# Antibody loop mutations against a DUF2789 protein

The target was a DUF2789 domain-containing protein from Saccharospirillum, possibly one domain of it. The site was mostly helical, with leucines and a phenylalanine set among acidic residues and arginines. The binder was an antibody Fv, with heavy (HC) and light (LC) chains.

Target sequence: MLTLQPDMKTLFEQLGLDSSPEAMEAFFGNHTLDPDEDVSEADFLSFEQRLTLARMRDEDAEWAEVVDTMETLLHKH

Starting Fv: VH: QVQLVQSGAEVKKPGASVKVSCKGSGYTSTNYFMHWVRQAPGQRLEWIGEISAFWGTTYYNQKFKGRVTLTVDISASTAYMELSSLRSEDTAVYYCARYDIYSPDGEPRWVWGQGTLVTVSS VL: DVVMTQSPLSLPVTPGEPASISCRSSQSNLNKRRLIELNWYLQKPGQSPQLLIYGVSNRYSGVPDRFSGSGSGTDFTLKISRVEAEDVGVYYCMQHSLYTSTFGQGTKVEIK

This is the structural model for those sequences.
């Protein structure tokens, strides 16, 4: 059984993204979602990344909260 | 550099079970999905199911639900497919196929094992 | 559930000529929230399958540029601009979705 902590740094690692604080800040600064879109519609993510996010949201409440936070940050200007 | 090596051929009687292993090398612990696909002699590819190594969550083709169990041993970098209540129709080559997540600019990595022949003889 | 229908199922070709393989899905990929992706694979004789095209139209590394994919919704096409002898084998479309994946029946391409 995995003991990964459900946090944003770990989420970025699971997506194969650079998870340093600077890289995460740049990611949110360089990418946005329209307010009516969710992460499964993010064209700056690969299909596999979007699939992973959708499965995390479906399968675990604590990870769903992390994915929801990511989505909220992508909606902001 | 990434390689999937499957366990050897198996001969089984109807009603038995088989467990095929699929060991990865060239990667350490990574987030991946392991697909299992079979091909009966002269037939098309048939998707059996998928397991997320990260969650252990499984997704099955309904045709096999109830007879197939997918598992992953993360510490051994090995995925397993167990198929129970075998029938002669289950004679096929069974493939594992690993699908890795890349950065946004990367292409998917889709690596297939060499296949494992399972023969179910009456 | 999802049905993938390929046409033709057998495709004898002359080297140097174009070839076209069609794939139809019972589920549209236009709704991005359904997380539906279309890939093409080639299984050469005696080999494991290999990825040719992912995401409808993206050529995988090492795949010659004579291969192209197109389509949207329910209708997809793989084209080979000039068939070569090494292109023989069975071509499969596959729909990869959130909870399931489904292969088409395969199209056997062979030199006539």
């Amino acid at each position: 059984m995995l003991t990964l902590q459900p946090d944003m740094k770990t989420l970025f690692e699971q997506l194969g993204l650079d998870s340093s604080p600077e890289a995460m800040e740049a990611f949110f600064g360089n990418h946005t979602l329209d307010p009516d879109e969710d992460v499964s519609e993010a064209d700056f993510l690969s299909f596999e990344q979007r699939l992973t996010l959708a499965r995390m949201r479906d399968e675990d409440a604590e990870w769903a909260e992390v994915v929801d936070t990511m989505e909220t940050l992508l909606h902001k200007h | 550099q990434v390689q999937l090596v499957q366990s050897g051929a198996e001969v089984k009687k109807p009603g038995a079970s088989v467990k095929v292993s699929c060991k990865g090398s060239g990667y350490t612990s990574t987030n991946y999905f392991m697909h299992w696909v079979r091909q009966a002699p002269g037939q098309r590819l048939e998707w059996i199911g998928e397991i997320s190594a990260f969650w252990g969550t499984t997704y099955y083709n309904q045709k096999f639900k109830g007879r197939v169990t997918l598992t992953v041993d993360i510490s051994a970098s090995t995925a397993y497919m167990e198929l129970s209540s075998l029938r002669s129709e289950d004679t096929a080559v069974y493939y594992c196929a690993r699908y890795d997540i890349y950065s946004p600019d990367g292409e998917p990595r889709w690596v297939w094992g060499q296949g494992t022949l399972v023969t179910v003889s009456s | 559930d999802v049905v993938m229908t390929q046409s033709p199922l057998s495709l004898p070709v002359t080297p140097g000529e174009p070839a076209s393989i069609s794939c139809r899905s019972s589920q549209s990929n236009l709704n991005k929230r359904r997380l539906i992706e279309l890939n093409w694979y080639l299984q050469k004789p005696g080999q494991s399958p290999q990825l040719l095209i992912y995401g409808v139209s993206n050529r995988y590394s090492g795949v010659p540029d004579r291969f192209s994919g197109s389509g949207s919704g329910t209708d997809f096409t793989l084209k080979i601009s000039r068939v070569e002898a090494e292109d023989v084998g069975v071509y499969y479309c596959m729909q990869h979705s959130l909870y399931t994946s489904t292969f088409g029946q395969g199209t056997k391409v062979e030199i006539k």

All structures and outcomes here were computed from models of the complex, not measured. Numbering is sequential along each chain rather than by an antibody scheme, and residues without an HC or LC label belong to the target. Each candidate was compared with the parent, meaning the best design up to that point.

## Candidate 1: HC F54P

HC Phe54 in CDR-H2 rested against target Leu4, Gln14, Met56 and Trp63. Proline left predicted binding about level, and the parent stayed. It only grazed Leu4 and Gln14, suggesting that the aromatic ring contributed less than its contacts implied.

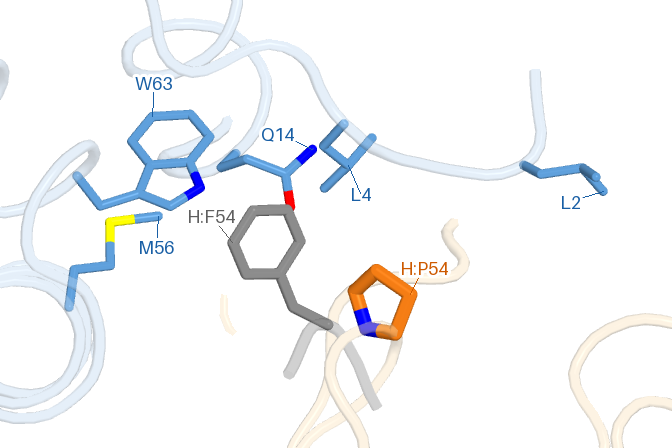
HC F54P beside Leu4, Gln14, Met56 and Trp63, with the old side chain gray, the new one orange and target residues blue. These views use one predicted model apiece and draw its polar contacts as dashes; the text follows the consensus of the predictions, so the two can differ.

## Candidate 2: HC N31L+P104I

HC Asn31 in CDR-H1 touched Gln14 and hydrogen-bonded to its backbone, while HC Pro104 in CDR-H3 had no stable contact. The pair gave a predicted loss and was dropped. HC Leu31 still met Gln14 and HC Ile104 reached Leu17, but the added nonpolar contact may not have repaid the missing hydrogen bond.

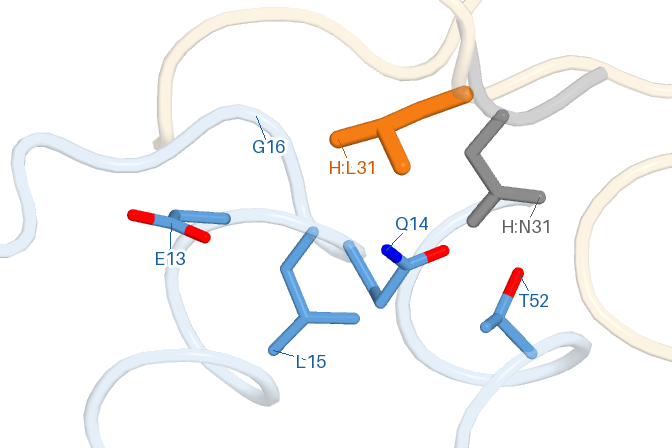
HC N31L near target Glu13, Gln14, Leu15 and Gly16.

## Candidate 3: LC R33Y+L98E

LC Arg33 in CDR-L1 formed salt bridges with Asp38 and Glu41 and hydrogen-bonded to the Asp36 backbone. LC Leu98 in CDR-L3 lay against Leu51 and Arg55, its backbone bonding to the latter. By the model, this candidate was far less likely to bind, and it was discarded. It could not be placed reliably on the target, so its contacts were unknown. Removing a positive charge and adding a negative one plausibly suited this acidic surface poorly.

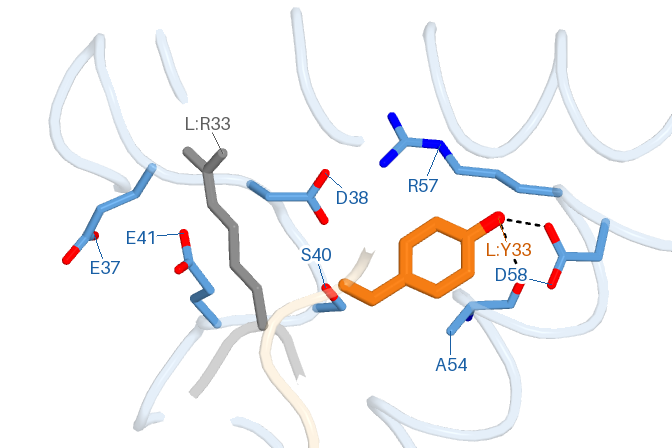
LC R33Y with target Asp38, Ser40 and Glu41.

## Candidate 4: HC T57R

HC Thr57 in CDR-H2 touched Glu59 and hydrogen-bonded to it. The arginine variant was expected to be a stronger binder and became the parent. HC Arg57 formed salt bridges with both Glu59 and Asp60. Pairing a long, positive side chain with adjacent carboxylates probably outweighed the loss of hydrogen bonds to the Gln14 and Asp36 backbones elsewhere.

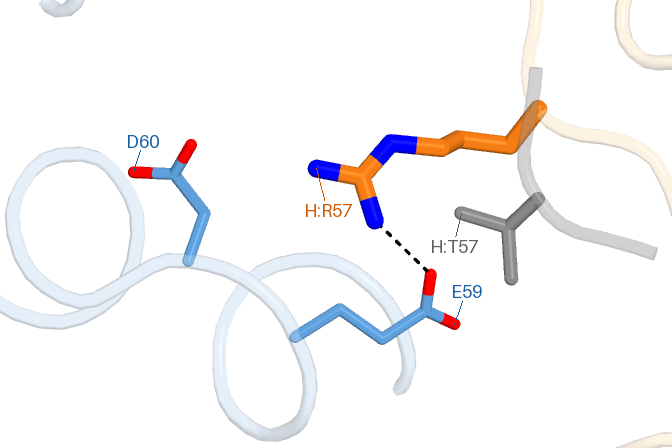
HC T57R alongside target Glu59 and Asp60.

## Candidate 5: HC Y99S + LC E37Q

HC Tyr99 in CDR-H3 leaned on Glu48 and hydrogen-bonded to it, and LC Glu37 in CDR-L1 contacted Phe47. The result was a predicted gain, so both mutations were carried forward. HC Ser99 hardly reached Glu48, while LC Gln37 stayed on Phe47. HC Tyr102 picked up Leu17, and LC His96 picked up Leu51. Removing a negative charge near Glu48 may have helped, as may the room left by serine, but neither mutation was tried alone.

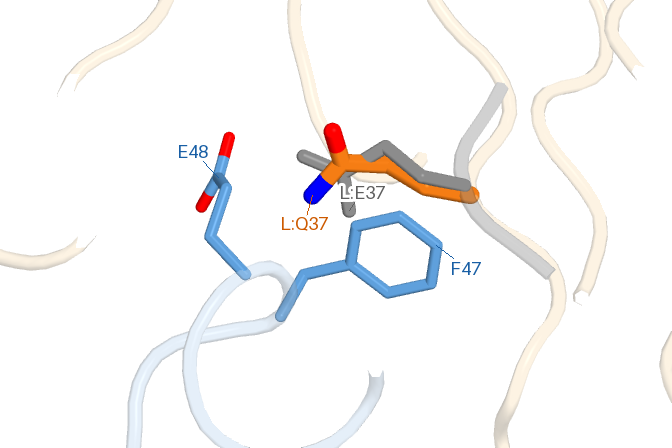
LC E37Q next to target Phe47 and Glu48.

## Candidate 6: HC F33Y

In this parent, HC Phe33 in CDR-H1 sat against Glu48 and Leu51. Adding a hydroxyl made no clear difference to predicted binding, so phenylalanine stayed. HC Tyr33 contacted Leu51 and Arg55 and hydrogen-bonded to Thr52, while LC His96 lost Leu51. The new bond may only have offset the cost of stripping water from the hydroxyl.

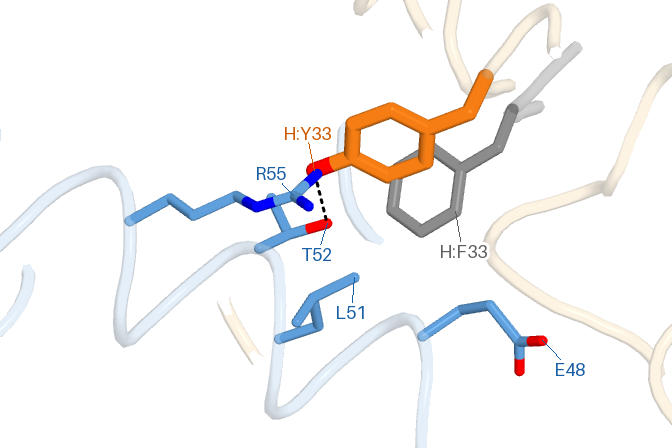
HC F33Y among target Glu48, Leu51, Thr52 and Arg55.

## Candidate 7: HC W55V+R109Y

HC Trp55 in CDR-H2 covered Arg55, Met56 and Glu59, whereas HC Arg109 in CDR-H3 made no lasting contact. This candidate was expected to be a weaker binder and was set aside. HC Val55 touched only Gln14, and HC Tyr109 found no steady partner. Losing the broad indole surface seemed the likelier cause, although an indirect effect on CDR-H3 remained possible.

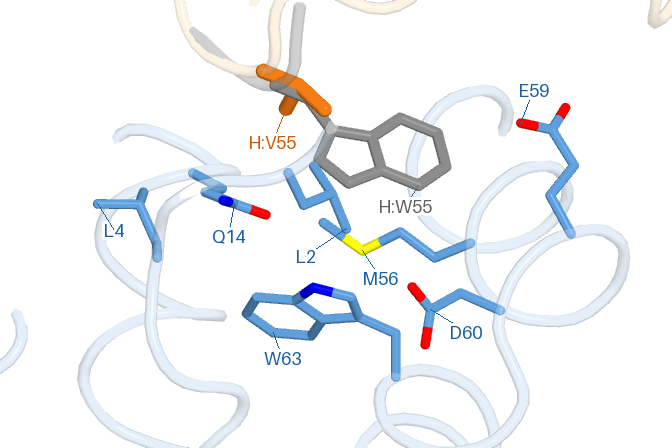
HC W55V near target Gln14, Met56, Glu59 and Trp63.

## Candidate 8: HC F54Y + LC L98W

HC Phe54 contacted Leu4 and Gln14, and LC Leu98 touched Leu51 while bonding to Arg55 through its backbone. Enlarging both brought a predicted loss, leaving the parent in place. HC Tyr54 kept only Leu4. LC Trp98 preserved the backbone bond but traded Leu51 for Ala54, perhaps because the indole fitted poorly where leucine had been.

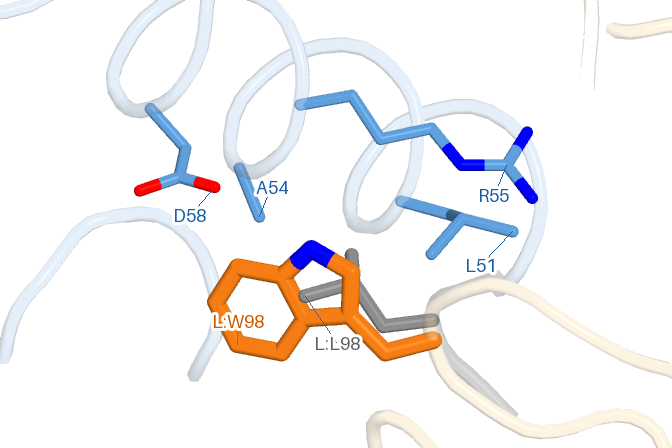
LC L98W with target Leu51, Ala54, Arg55 and Asp58.

## Candidate 9: HC F54I + LC L98Y

The same residues were replaced again, HC Phe54 on Leu4 and Gln14 and LC Leu98 on Leu51. By the model, this version was about as likely to bind as the parent, which was retained. HC Ile54 kept Gln14. LC Tyr98 held Leu51 and the backbone bond, spread over Ala54 and Arg55, and hydrogen-bonded to Asp58 and Glu59. Neighboring LC Tyr99 lost its Asp58 bond, however, so the new contacts may largely have displaced old ones.

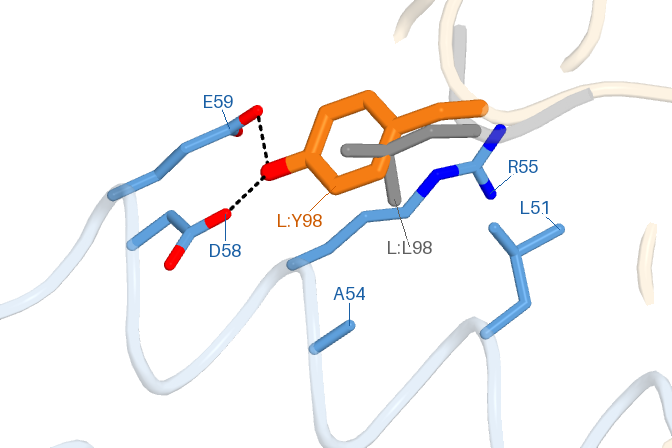
LC L98Y beside target Leu51, Ala54, Arg55, Asp58 and Glu59.

## Candidate 10: HC Y59N+D100K

HC Tyr59 in CDR-H2 lay across Arg55 and Glu59 and hydrogen-bonded to the latter. HC Asp100 in CDR-H3 only brushed Glu48. The predicted loss was large, and neither mutation was kept. HC Asn59 scarcely reached the tyrosine's partners, and HC Lys100 formed no salt bridge with Glu48. Lost aromatic packing could explain this, but the charge reversal might also have disturbed CDR-H3.

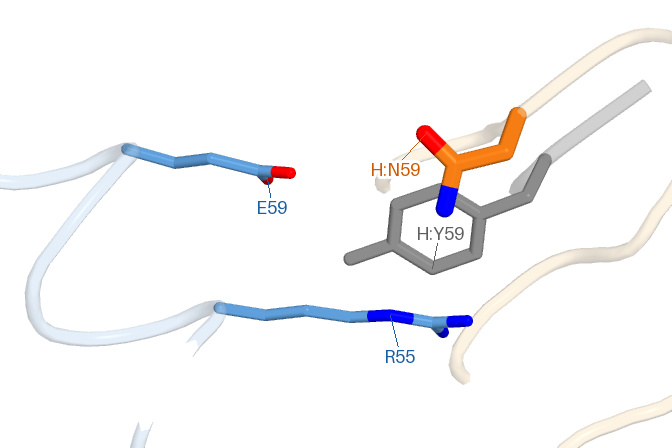
HC Y59N next to target Arg55 and Glu59.

## Candidate 11: LC L98R+Y99N

In CDR-L3, LC Leu98 engaged Leu51 and Arg55, and LC Tyr99 hydrogen-bonded to Asp58 and Glu59. The double mutant was expected to be a much weaker binder and went no further. Both new residues merely skimmed Glu59. The loop had apparently lost its nonpolar and polar anchors together, and a positive charge near acidic residues did not compensate.

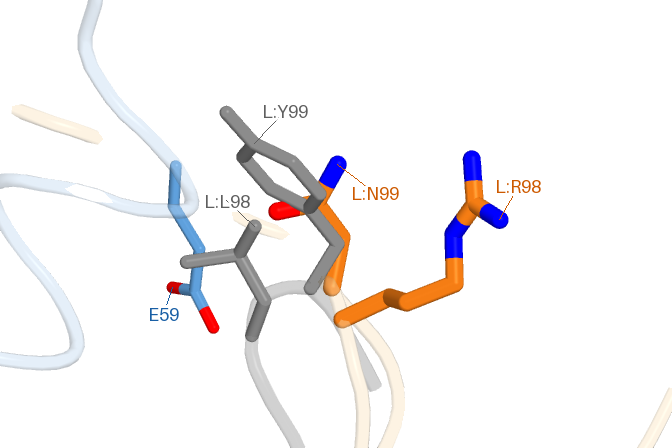
LC L98R+Y99N near target Glu59, with the old binder superimposed on the new pose.

## Candidate 12: HC F33W+W110A

HC Phe33 contacted Glu48 and Leu51, while HC Trp110 in CDR-H3 made only marginal contact with Glu48. Predicted binding was essentially unchanged, and the parent stayed. HC Trp33 hydrogen-bonded to Thr52 and rested on Arg55, and HC Ala110 had no stable contact. Elsewhere HC Tyr59 lost its Glu59 bond and HC Tyr102 left Leu17, so gains and losses may have cancelled.

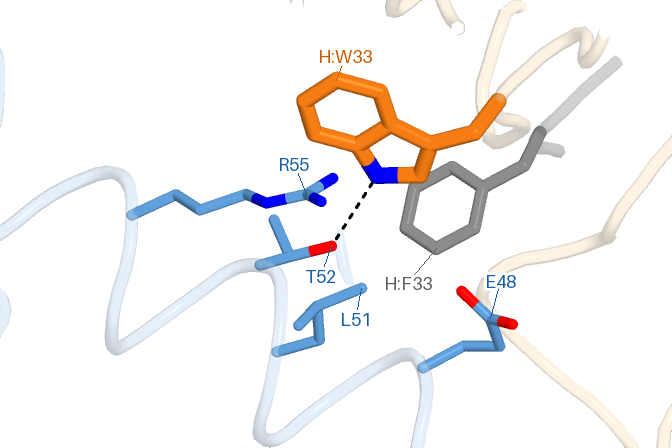
HC F33W among target Glu48, Leu51, Thr52 and Arg55.

## Candidate 13: LC L98G

This mutation removed the side chain of LC Leu98, which sat on Leu51. The model made the candidate less likely to bind, so leucine remained. LC Gly98 kept the backbone bond to Arg55 but lost Leu51, and LC Tyr99 lost its bond to Glu59. The side chain therefore seemed to matter in itself, through packing or by steadying the loop.

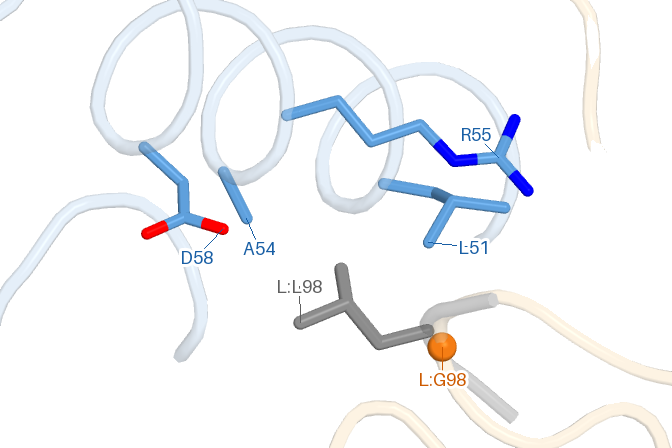
LC L98G alongside target Leu51, Ala54, Arg55 and Asp58.

## Candidate 14: HC S103Y + LC H96Y

HC Ser103 in CDR-H3 had no persistent contact, and LC His96 in CDR-L3 touched Phe47 and Leu51. The two tyrosines produced a predicted gain and entered the parent. HC Tyr103 settled against Ser46 and Glu48, LC Tyr96 covered Phe47, Glu48 and Leu51, and both hydrogen-bonded to Glu48. Supplying that carboxylate with donors while adding ring packing probably helped, though the two contributions could not be separated.

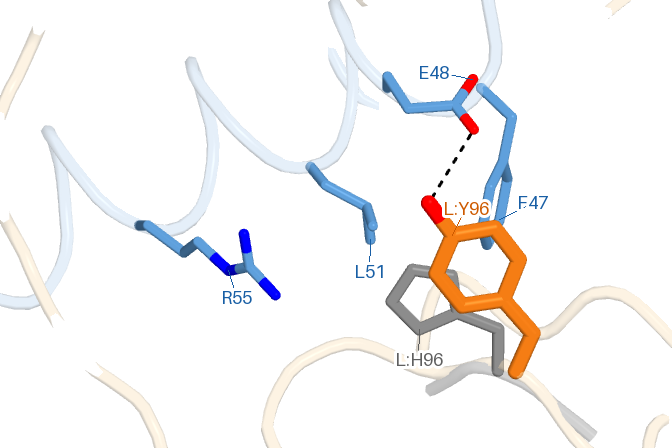
LC H96Y with target Phe47, Glu48, Leu51 and Arg55.

## Candidate 15: HC D100K+Y102L

Within CDR-H3, HC Asp100 grazed Glu48 and HC Tyr102 lay on Gly16 and Leu17. A large predicted loss followed, and the parent was kept. HC Leu102 left that target loop and bonded to Ser46 through its own backbone, while HC Lys100 still hardly met Glu48. Contacts in CDR-H1 shifted too, suggesting a wider rearrangement. Both candidates containing HC D100K fared badly, but each also removed a contacting tyrosine.

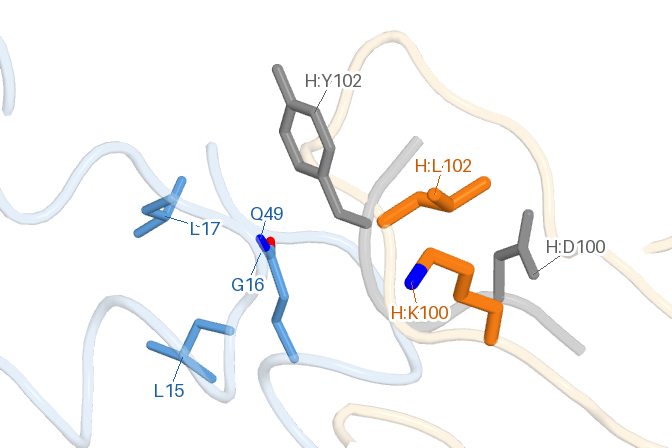
HC D100K+Y102L near target Leu15, Gly16, Leu17 and Gln49.

## HC T57R+Y99S+S103Y + LC E37Q+H96Y

Candidate 14, carrying these five mutations, was the best overall. It was expected to be a much stronger binder than the starting Fv, and its interface was predicted with confidence.

Final Fv: VH: QVQLVQSGAEVKKPGASVKVSCKGSGYTSTNYFMHWVRQAPGQRLEWIGEISAFWGRTYYNQKFKGRVTLTVDISASTAYMELSSLRSEDTAVYYCARSDIYYPDGEPRWVWGQGTLVTVSS VL: DVVMTQSPLSLPVTPGEPASISCRSSQSNLNKRRLIQLNWYLQKPGQSPQLLIYGVSNRYSGVPDRFSGSGSGTDFTLKISRVEAEDVGVYYCMQYSLYTSTFGQGTKVEIK

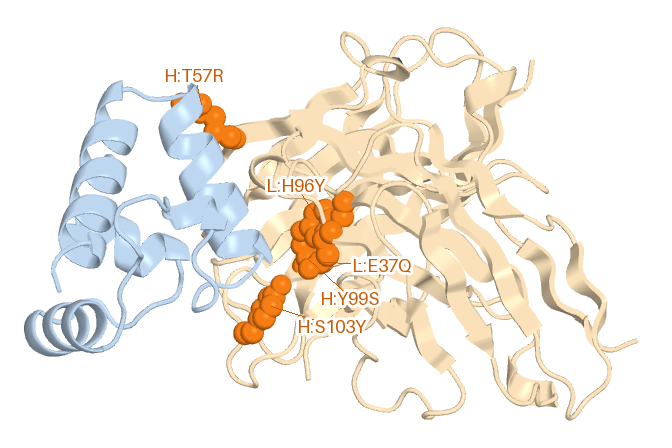
The whole final complex, with the target pale blue, the binder pale orange and side chains that differ from the start as orange spheres.

## What this target wants from a binder

The predictions favored well-placed partners for the target's acidic residues. The clearest case was HC Arg57 opposite Glu59 and Asp60, a gain from a single mutation. Around Phe47 and Glu48 they favored tyrosines at HC 103 and LC 96, and small HC Ser99 with neutral LC Gln37, each supported only as a pair.

Along the helix from Leu51 to Glu59, they favored a side chain at LC 98 that kept contact with Leu51, as leucine and tyrosine did. Paired mutations also argued for retaining aromatic HC Trp55, HC Tyr59 and LC Tyr99 there, with HC Asn31 and HC Tyr102 facing the stretch from Glu13 to Leu17. Salt bridges from LC Arg33 to Asp38 and from HC Glu50 to Arg55 persisted, although the latter was never varied.

HC 33 tolerated other aromatics and HC 54 tolerated smaller nonpolar residues, without predicted benefit. The choices to avoid, by the model, were glycine at LC 98 and, less certainly, a charge or tryptophan there, lysine at HC 100, and shorter replacements for HC Trp55, HC Tyr59, HC Tyr102 or LC Tyr99.